Reading a minibinder interface through its substitutions

The binder covers a helical surface of the PTS system N,N'-diacetylchitobiose-specific EIIA component, where methionine, isoleucine and valine side chains lie among polar and charged ones.

Target sequence: MDLEEQVMGIIINAGQSRSLCYEALRHAKNGQFTEAEGLMKEAQEFANQAHLVQTKLIEADEGSGKTKMTLVMVHAQDHLMTSMLAKELVTELIELHKRIA

Starting minibinder, 94 residues: IHRLLLRLLKLAAKLFKEKFGKNPDIEKFFKKAQKIALEAAEADEGVHDEEKAEVIRRKFRREMTKLADDHLKKHNTSHAKNLKFMARFLTDLV

Predicted starting complex, target first:
Amino acid sequence: MDLEEQVMGIIINAGQSRSLCYEALRHAKNGQFTEAEGLMKEAQEFANQAHLVQTKLIEADEGSGKTKMTLVMVHAQDHLMTSMLAKELVTELIELHKRIA
Amino acid sequence: IHRLLLRLLKLAAKLFKEKFGKNPDIEKFFKKAQKIALEAAEADEGVHDEEKAEVIRRKFRREMTKLADDHLKKHNTSHAKNLKFMARFLTDLV
């Protein structure tokens, strides 16, 4: 898989994870916590897929700097990090809704 | 840059279909997105004036954002939200 395909693979998986997190939060706001939990598990699987691309790039580079890094890939990693933060925040928001329900 | 965005959109269409299956509405989204990127690439060809280049970039950002918003409004699915996220990724490059 070439670098541009890896970029879009990251974006698609991160985007789906983020989308599912927001859907899970919507369910939690309506008291539907079993549905929210299922969606967060699915979101985690997409987040893992996006992160795996990054892991494989690091493994191939071996910390040497031999792997050519493009600015588009850096930009994709930024979006991956924001989606992972969103997942962490939604997890806490769902817990909050459980406590106040 | 617009030819790069066109390549990324073609790869995204392929990967999205592979991962989530064939969906005519999503295929229509990608066809329209690719047309927006292609038109921007053609308009940007040979342009050296920064003011003209910025007009092209603003048009791309506007059209891509509108396409994603219209799709999300019509379908309101997790995939539509994903495509909005992708549109933001692409427009942030420009």

Binder helix 1 runs past target E4, E5, M8 and I12, while helix 4 faces target I11, G15, Q16, R18, H75 and H79. All structures and binding effects here are computed, and would need experiments to confirm them. Each mutant is made from, and compared with, the best design so far, called the baseline.

1. If we swap in L8I, does the binder hold onto the target any differently?

Result: Yes, it is predicted to hold far less well. In helix 1, L8 rests against target E4 and M8. The mutant yields no reliable bound structure, so its contacts are unknown. Isoleucine is as hydrophobic as leucine but branches nearer the backbone, which suggests that shape matters here. L8 stays.

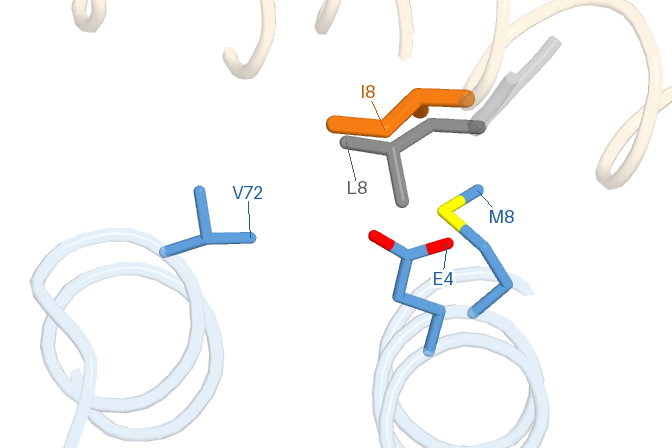
Binder L8I beside target E4, M8 and V72, with the old side chain in gray, the new one in orange and target residues in blue. These views use one predicted model apiece and draw its polar contacts as dashes; a bond that most other predictions lack is treated as absent in the text.

2. How would A12G change the binder's engagement with the target?

Result: It strengthens predicted engagement. The helix 1 alanine presses on target M8, whereas glycine only grazes M8 and I12. Binder F89 also loses its contact with M8. These contacts do not explain the gain, though removing the methyl group may ease a tight fit. A12G enters the baseline.

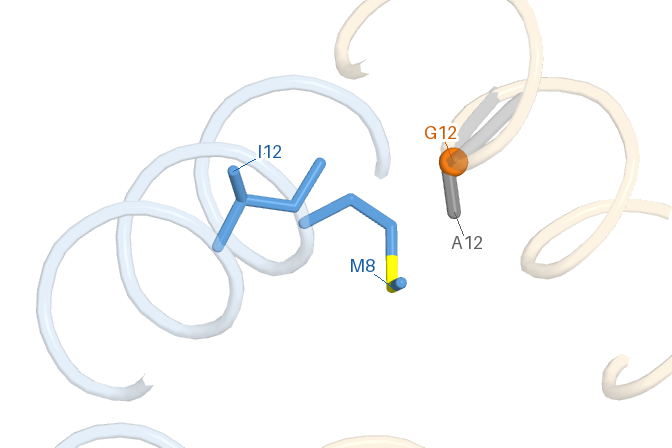
Binder A12G with target M8 and I12.

3. Does binding rise after F89I?

Result: No, predicted binding falls sharply. From helix 4, the phenylalanine reaches target V7, I11, H75, A76 and H79. Isoleucine keeps the packing against target I11 and H79 and has a backbone hydrogen bond to H75, but binder D92 stops leaning on that histidine. The smaller side chain probably cannot fill the space the ring occupies. F89 stays.

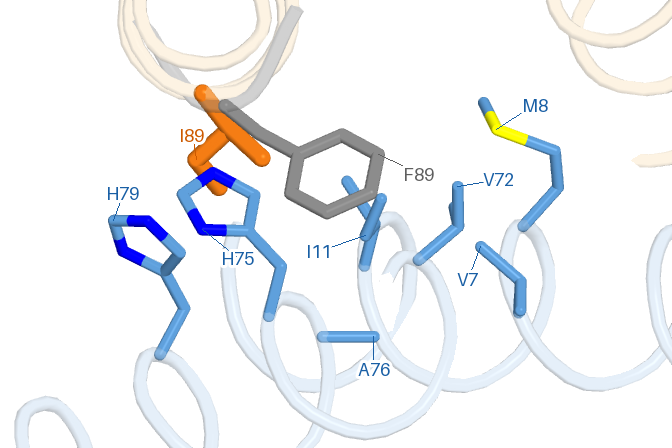
Binder F89I among target V7, I11, H75, A76 and H79.

4. What does N82M do to binding?

Result: It greatly impairs modelled binding. N82, in helix 4, hydrogen-bonds to target Q16 and the backbone of target I12. Methionine lies against target I12, G15 and Q16 without those bonds, and binder F16 and D92 lose packing too. Nonpolar contact seems a poor replacement for a well-placed amide. The baseline keeps N82.

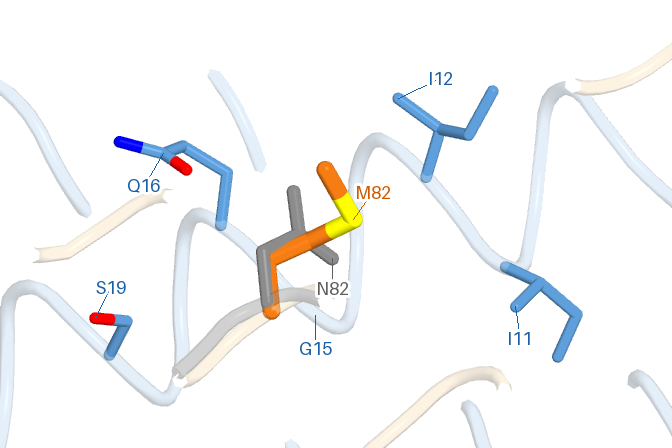
Binder N82M near target I12, G15 and Q16.

5. Is L93V a better binder, a worse binder, or equivalent?

Result: About equivalent, by prediction. Near the end of helix 4, leucine touches target V72 and H75. The shorter valine reaches only H75, but binder L4 picks up contact with V72, which may compensate. The baseline is unchanged.

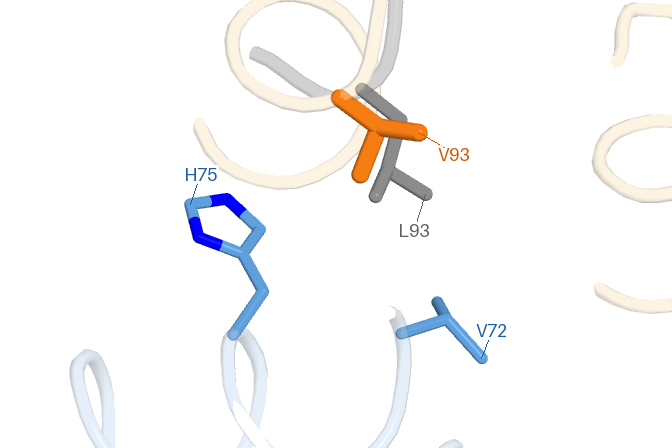
Binder L93V with target V72 and H75.

6. Does K19S make this a better binder?

Result: No, it is expected to make a worse one. The helix 1 lysine hydrogen-bonds to target N13 and Q49 and lies against N13 and F46. Serine makes no lasting contact. Lysine offers a long hydrocarbon stem with a polar tip, and serine is probably too short to stand in for either. K19 stays.

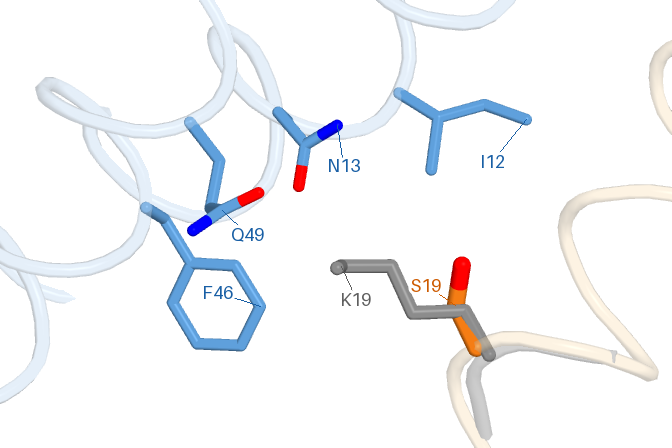
Binder K19S near target N13, F46 and Q49.

7. If we swap in G12A, P24A and E63K, does the binder hold on any differently?

Result: Yes, its predicted hold weakens. Restoring A12 restores packing against target M8. Binder positions 24 and 63, in helices 2 and 3, have no persistent target contact before or after. The loss agrees with the preference for glycine in mutant 2, although the other substitutions could contribute indirectly. None is kept.

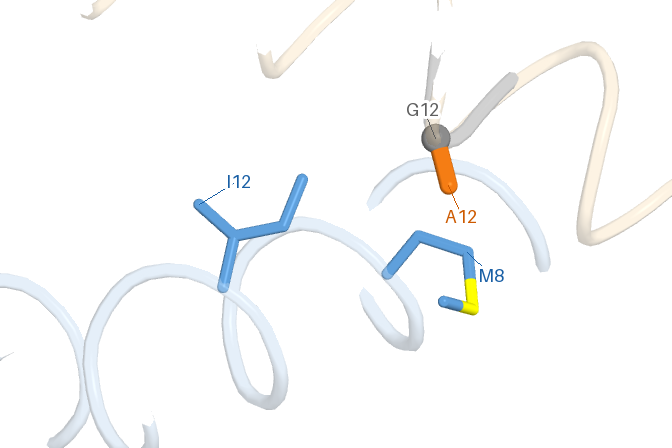
Binder G12A with target M8 and I12.

8. How would L11T, K14R and S78V together change engagement?

Result: They strengthen computed engagement. In helix 1, T11 keeps contact with target E4 and E5 and adds M8, while R14 preserves the salt bridge to E5. In helix 4, V78 trades serine's hydrogen bond to target Q16 for packing against S19 and L20, a plausible setting for a small hydrophobic group. Binder L4 and L8 gain contact with target V72 and V7 respectively, while binder K19 loses packing against N13. No substitution can be credited alone, and all three join the baseline.

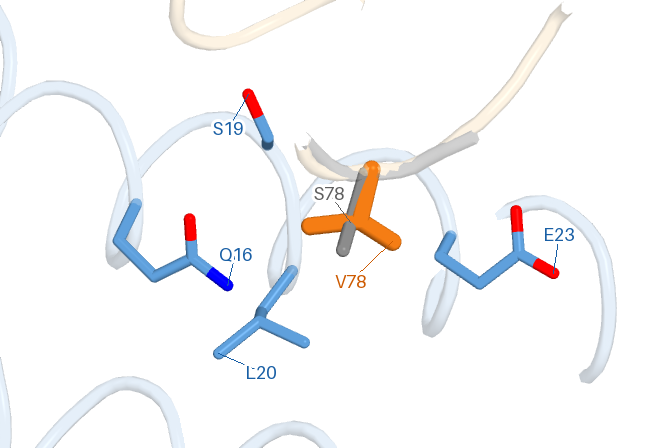
Binder S78V beside target Q16, S19, L20 and E23.

9. Does binding rise after R88E?

Result: Yes, predicted binding rises. In helix 4, R88 puts a positive charge close to target R18, and glutamate turns that pairing into a salt bridge. Elsewhere, binder K81 gains contact with target Y22, and binder F89 loses its backbone hydrogen bond to target H75. Relief of repulsion, new attraction or both could account for the gain. R88E is carried forward.

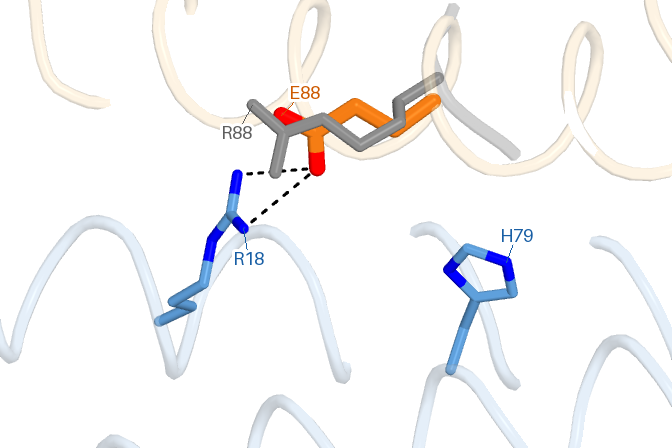
Binder R88E with target R18 and H79.

10. What do L15A, F20L and D92N do to binding?

Result: They severely impair predicted binding. In helix 1, A15 gives up leucine's contact with target M8 and only brushes I12, while binder L20 keeps the phenylalanine's partners. In helix 4, N92 still touches target H79 but lacks aspartate's hydrogen bonds to it and to H75. Binder K19 and M86 also lose contacts, although F89 and L93 gain backbone hydrogen bonds to target H75. Reduced packing and lost side-chain bonds may both matter. The baseline stands.

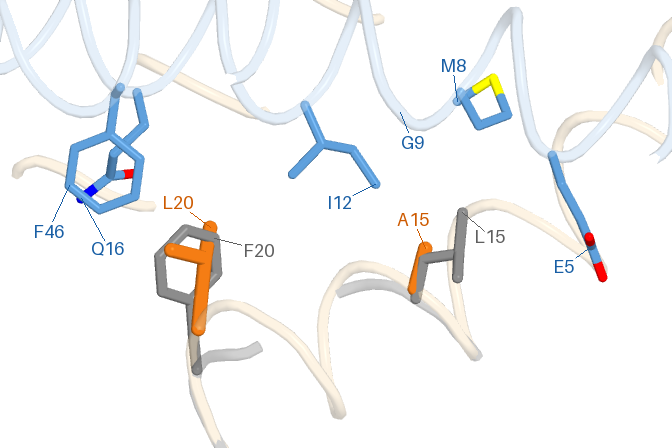
Binder F20L and L15A near target M8, I12, Q16 and F46.

11. Do L8R, L15I and V78N give a better binder, a worse one, or an equivalent?

Result: A far worse binder, as modelled. R8 forms a salt bridge with target E4 and reaches V72 but loses V7, and binder R7 loses its own bridge to E4. I15 touches target M8 and I12, while N78 exchanges packing against target L20 and E23 for hydrogen bonds to S19 and E23. Given mutant 1, replacing L8 is a plausible cause, but it is not isolated here. All three are dropped.

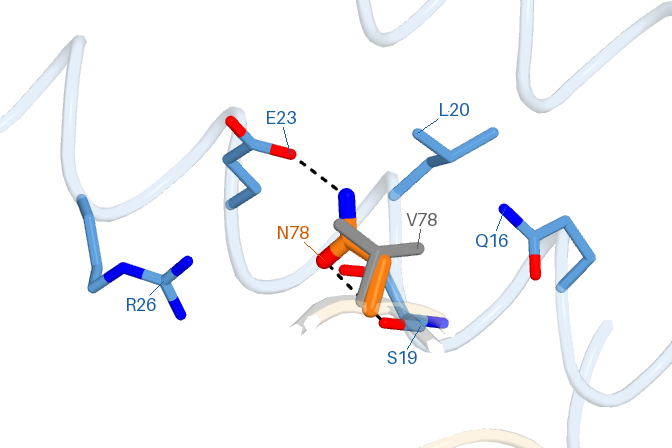
Binder V78N beside target S19, L20 and E23.

12. Do R7P, F16Y and E88P make this a better binder?

Result: No, predicted binding is about the same. P7 touches target E4 without arginine's salt bridge, and Y16 keeps contact with target I12. P88 loses the bridge to target R18, while binder F85 gains target S19 and Y22. Proline usually disturbs helices, so the tolerance is surprising. It hints that neither bridge is essential and that mutant 9 may owe much to removing repulsion. The baseline stays.

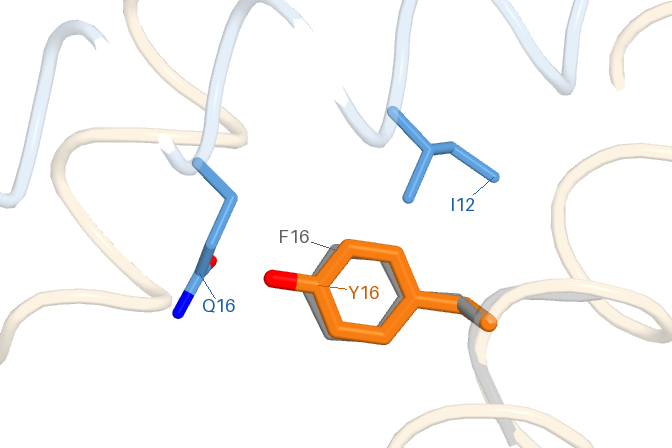
Binder F16Y with target I12 and Q16.

13. If we swap in R14D, E88W and F89N, does the binder's hold change?

Result: Yes, it is predicted to lose much of its hold. D14 and W88 make no stable contact, so the salt bridges to target E5 and R18 disappear. N89 hydrogen-bonds to target H75 and H79 but leaves the nonpolar V7, I11 and A76. Losing the ring is a likely contributor, as in mutant 3, though the effects cannot be separated. None is kept.

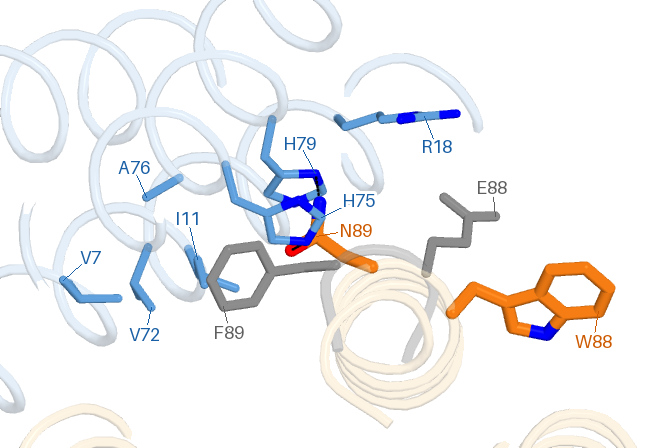
Binder F89N and E88W among target V7, I11, R18, H75, A76 and H79.

14. How would F20Y, F85I and L93Y change engagement?

Result: They weaken modelled engagement. In helix 4, F85 spreads over target I11, A14, G15, R18, H79 and S83, whereas isoleucine meets only G15, R18 and S19. Y20 loses target I12, Y93 keeps leucine's partners, and binder D92 loses its hydrogen bond to target H79. The small target residues A14 and G15 probably leave room best filled by a ring, but F85I is not tested alone. The baseline stands.

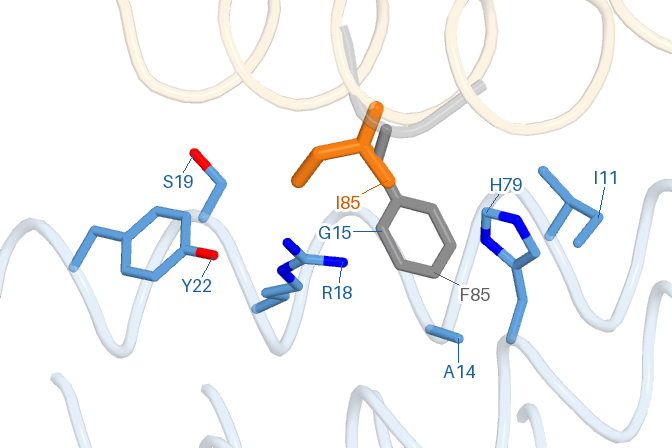
Binder F85I near target I11, A14, G15, R18, S19 and H79.

15. Does binding rise after F16Y alone?

Result: No, predicted binding stays roughly flat. Either ring at this helix 1 position rests on target I12, and the added hydroxyl gains no hydrogen bond to the target. The shared ring apparently supplies the contact. F16 stays.

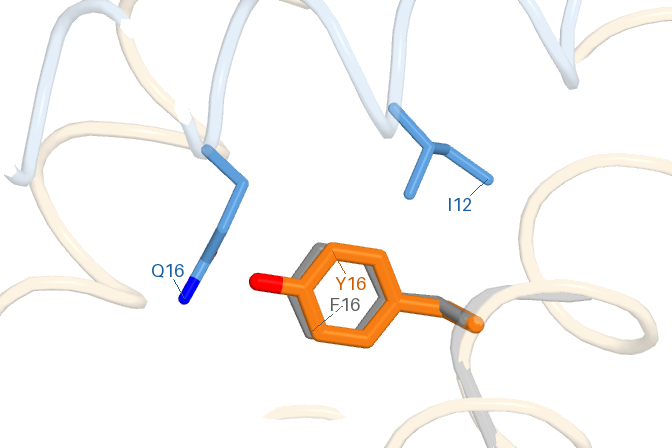
Binder F16Y beside target I12 and Q16.

16. What do R7P, L15Y and K81G do to binding?

Result: They enhance predicted binding. Where L15 touches target M8, tyrosine lies over G9 and I12 and hydrogen-bonds to N13. P7 gives up the salt bridge to target E4, G81 in helix 4 gives up packing against target S19 and Y22, and binder L4 leaves target V72. Tyrosine is a tempting explanation, since a target glycine leaves space for a ring, but the gain belongs to the combination. All three enter the baseline.

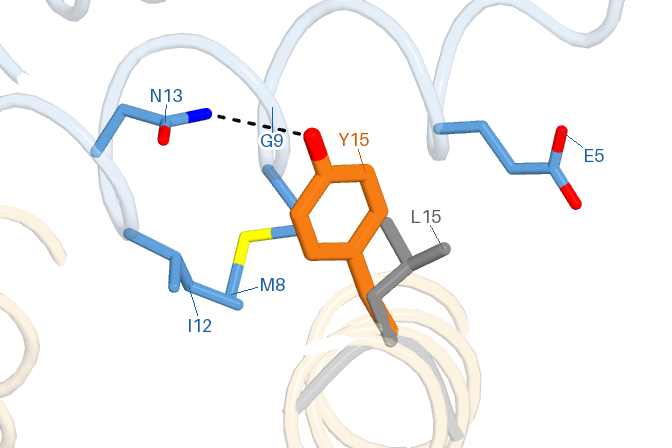
Binder L15Y near target M8, G9, I12 and N13.

17. Is the binder better, worse or equivalent with H79N in its own helix 4?

Result: Roughly equivalent in computed binding. Histidine and asparagine both make only glancing contact with target Q16, so this position probably contributes little with either side chain. The substitution is not kept.

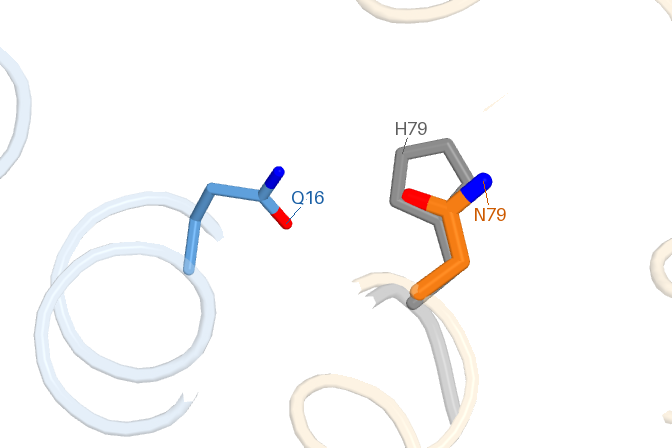
Binder H79N with target Q16.

The best design overall is mutant 16, which is predicted to bind far better than the start. It carries R7P, L11T, A12G, K14R, L15Y, S78V, K81G and R88E.

Final sequence: IHRLLLPLLKTGARYFKEKFGKNPDIEKFFKKAQKIALEAAEADEGVHDEEKAEVIRRKFRREMTKLADDHLKKHNTVHAGNLKFMAEFLTDLV

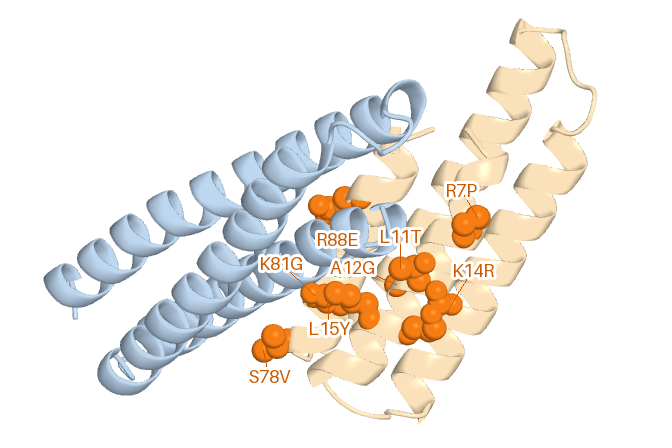
The final complex, with the target in pale blue, the binder in pale orange and side chains that differ from the start as orange spheres.

What does this target want from a binder? In binder helix 4, the predictions favor phenylalanine at 89 against target V7, I11, H75 and H79, and a hydrogen-bonding asparagine at 82. Beside target R18, glutamate at 88 is preferred to arginine. Combined substitutions give less direct support to a ring at 85, valine at 78 and aspartate at 92.

In binder helix 1, the predictions favor leucine at 8 and glycine at 12, both near target M8, and a long, polar-tipped lysine at 19. Position 16 accepts phenylalanine or tyrosine, while T11 and Y15 belong to favorable combinations. The predictions argue against isoleucine at 8, shortening K19, replacing the ring at 89, trading the amide at 82 for a nonpolar group, and placing a positive charge at 88.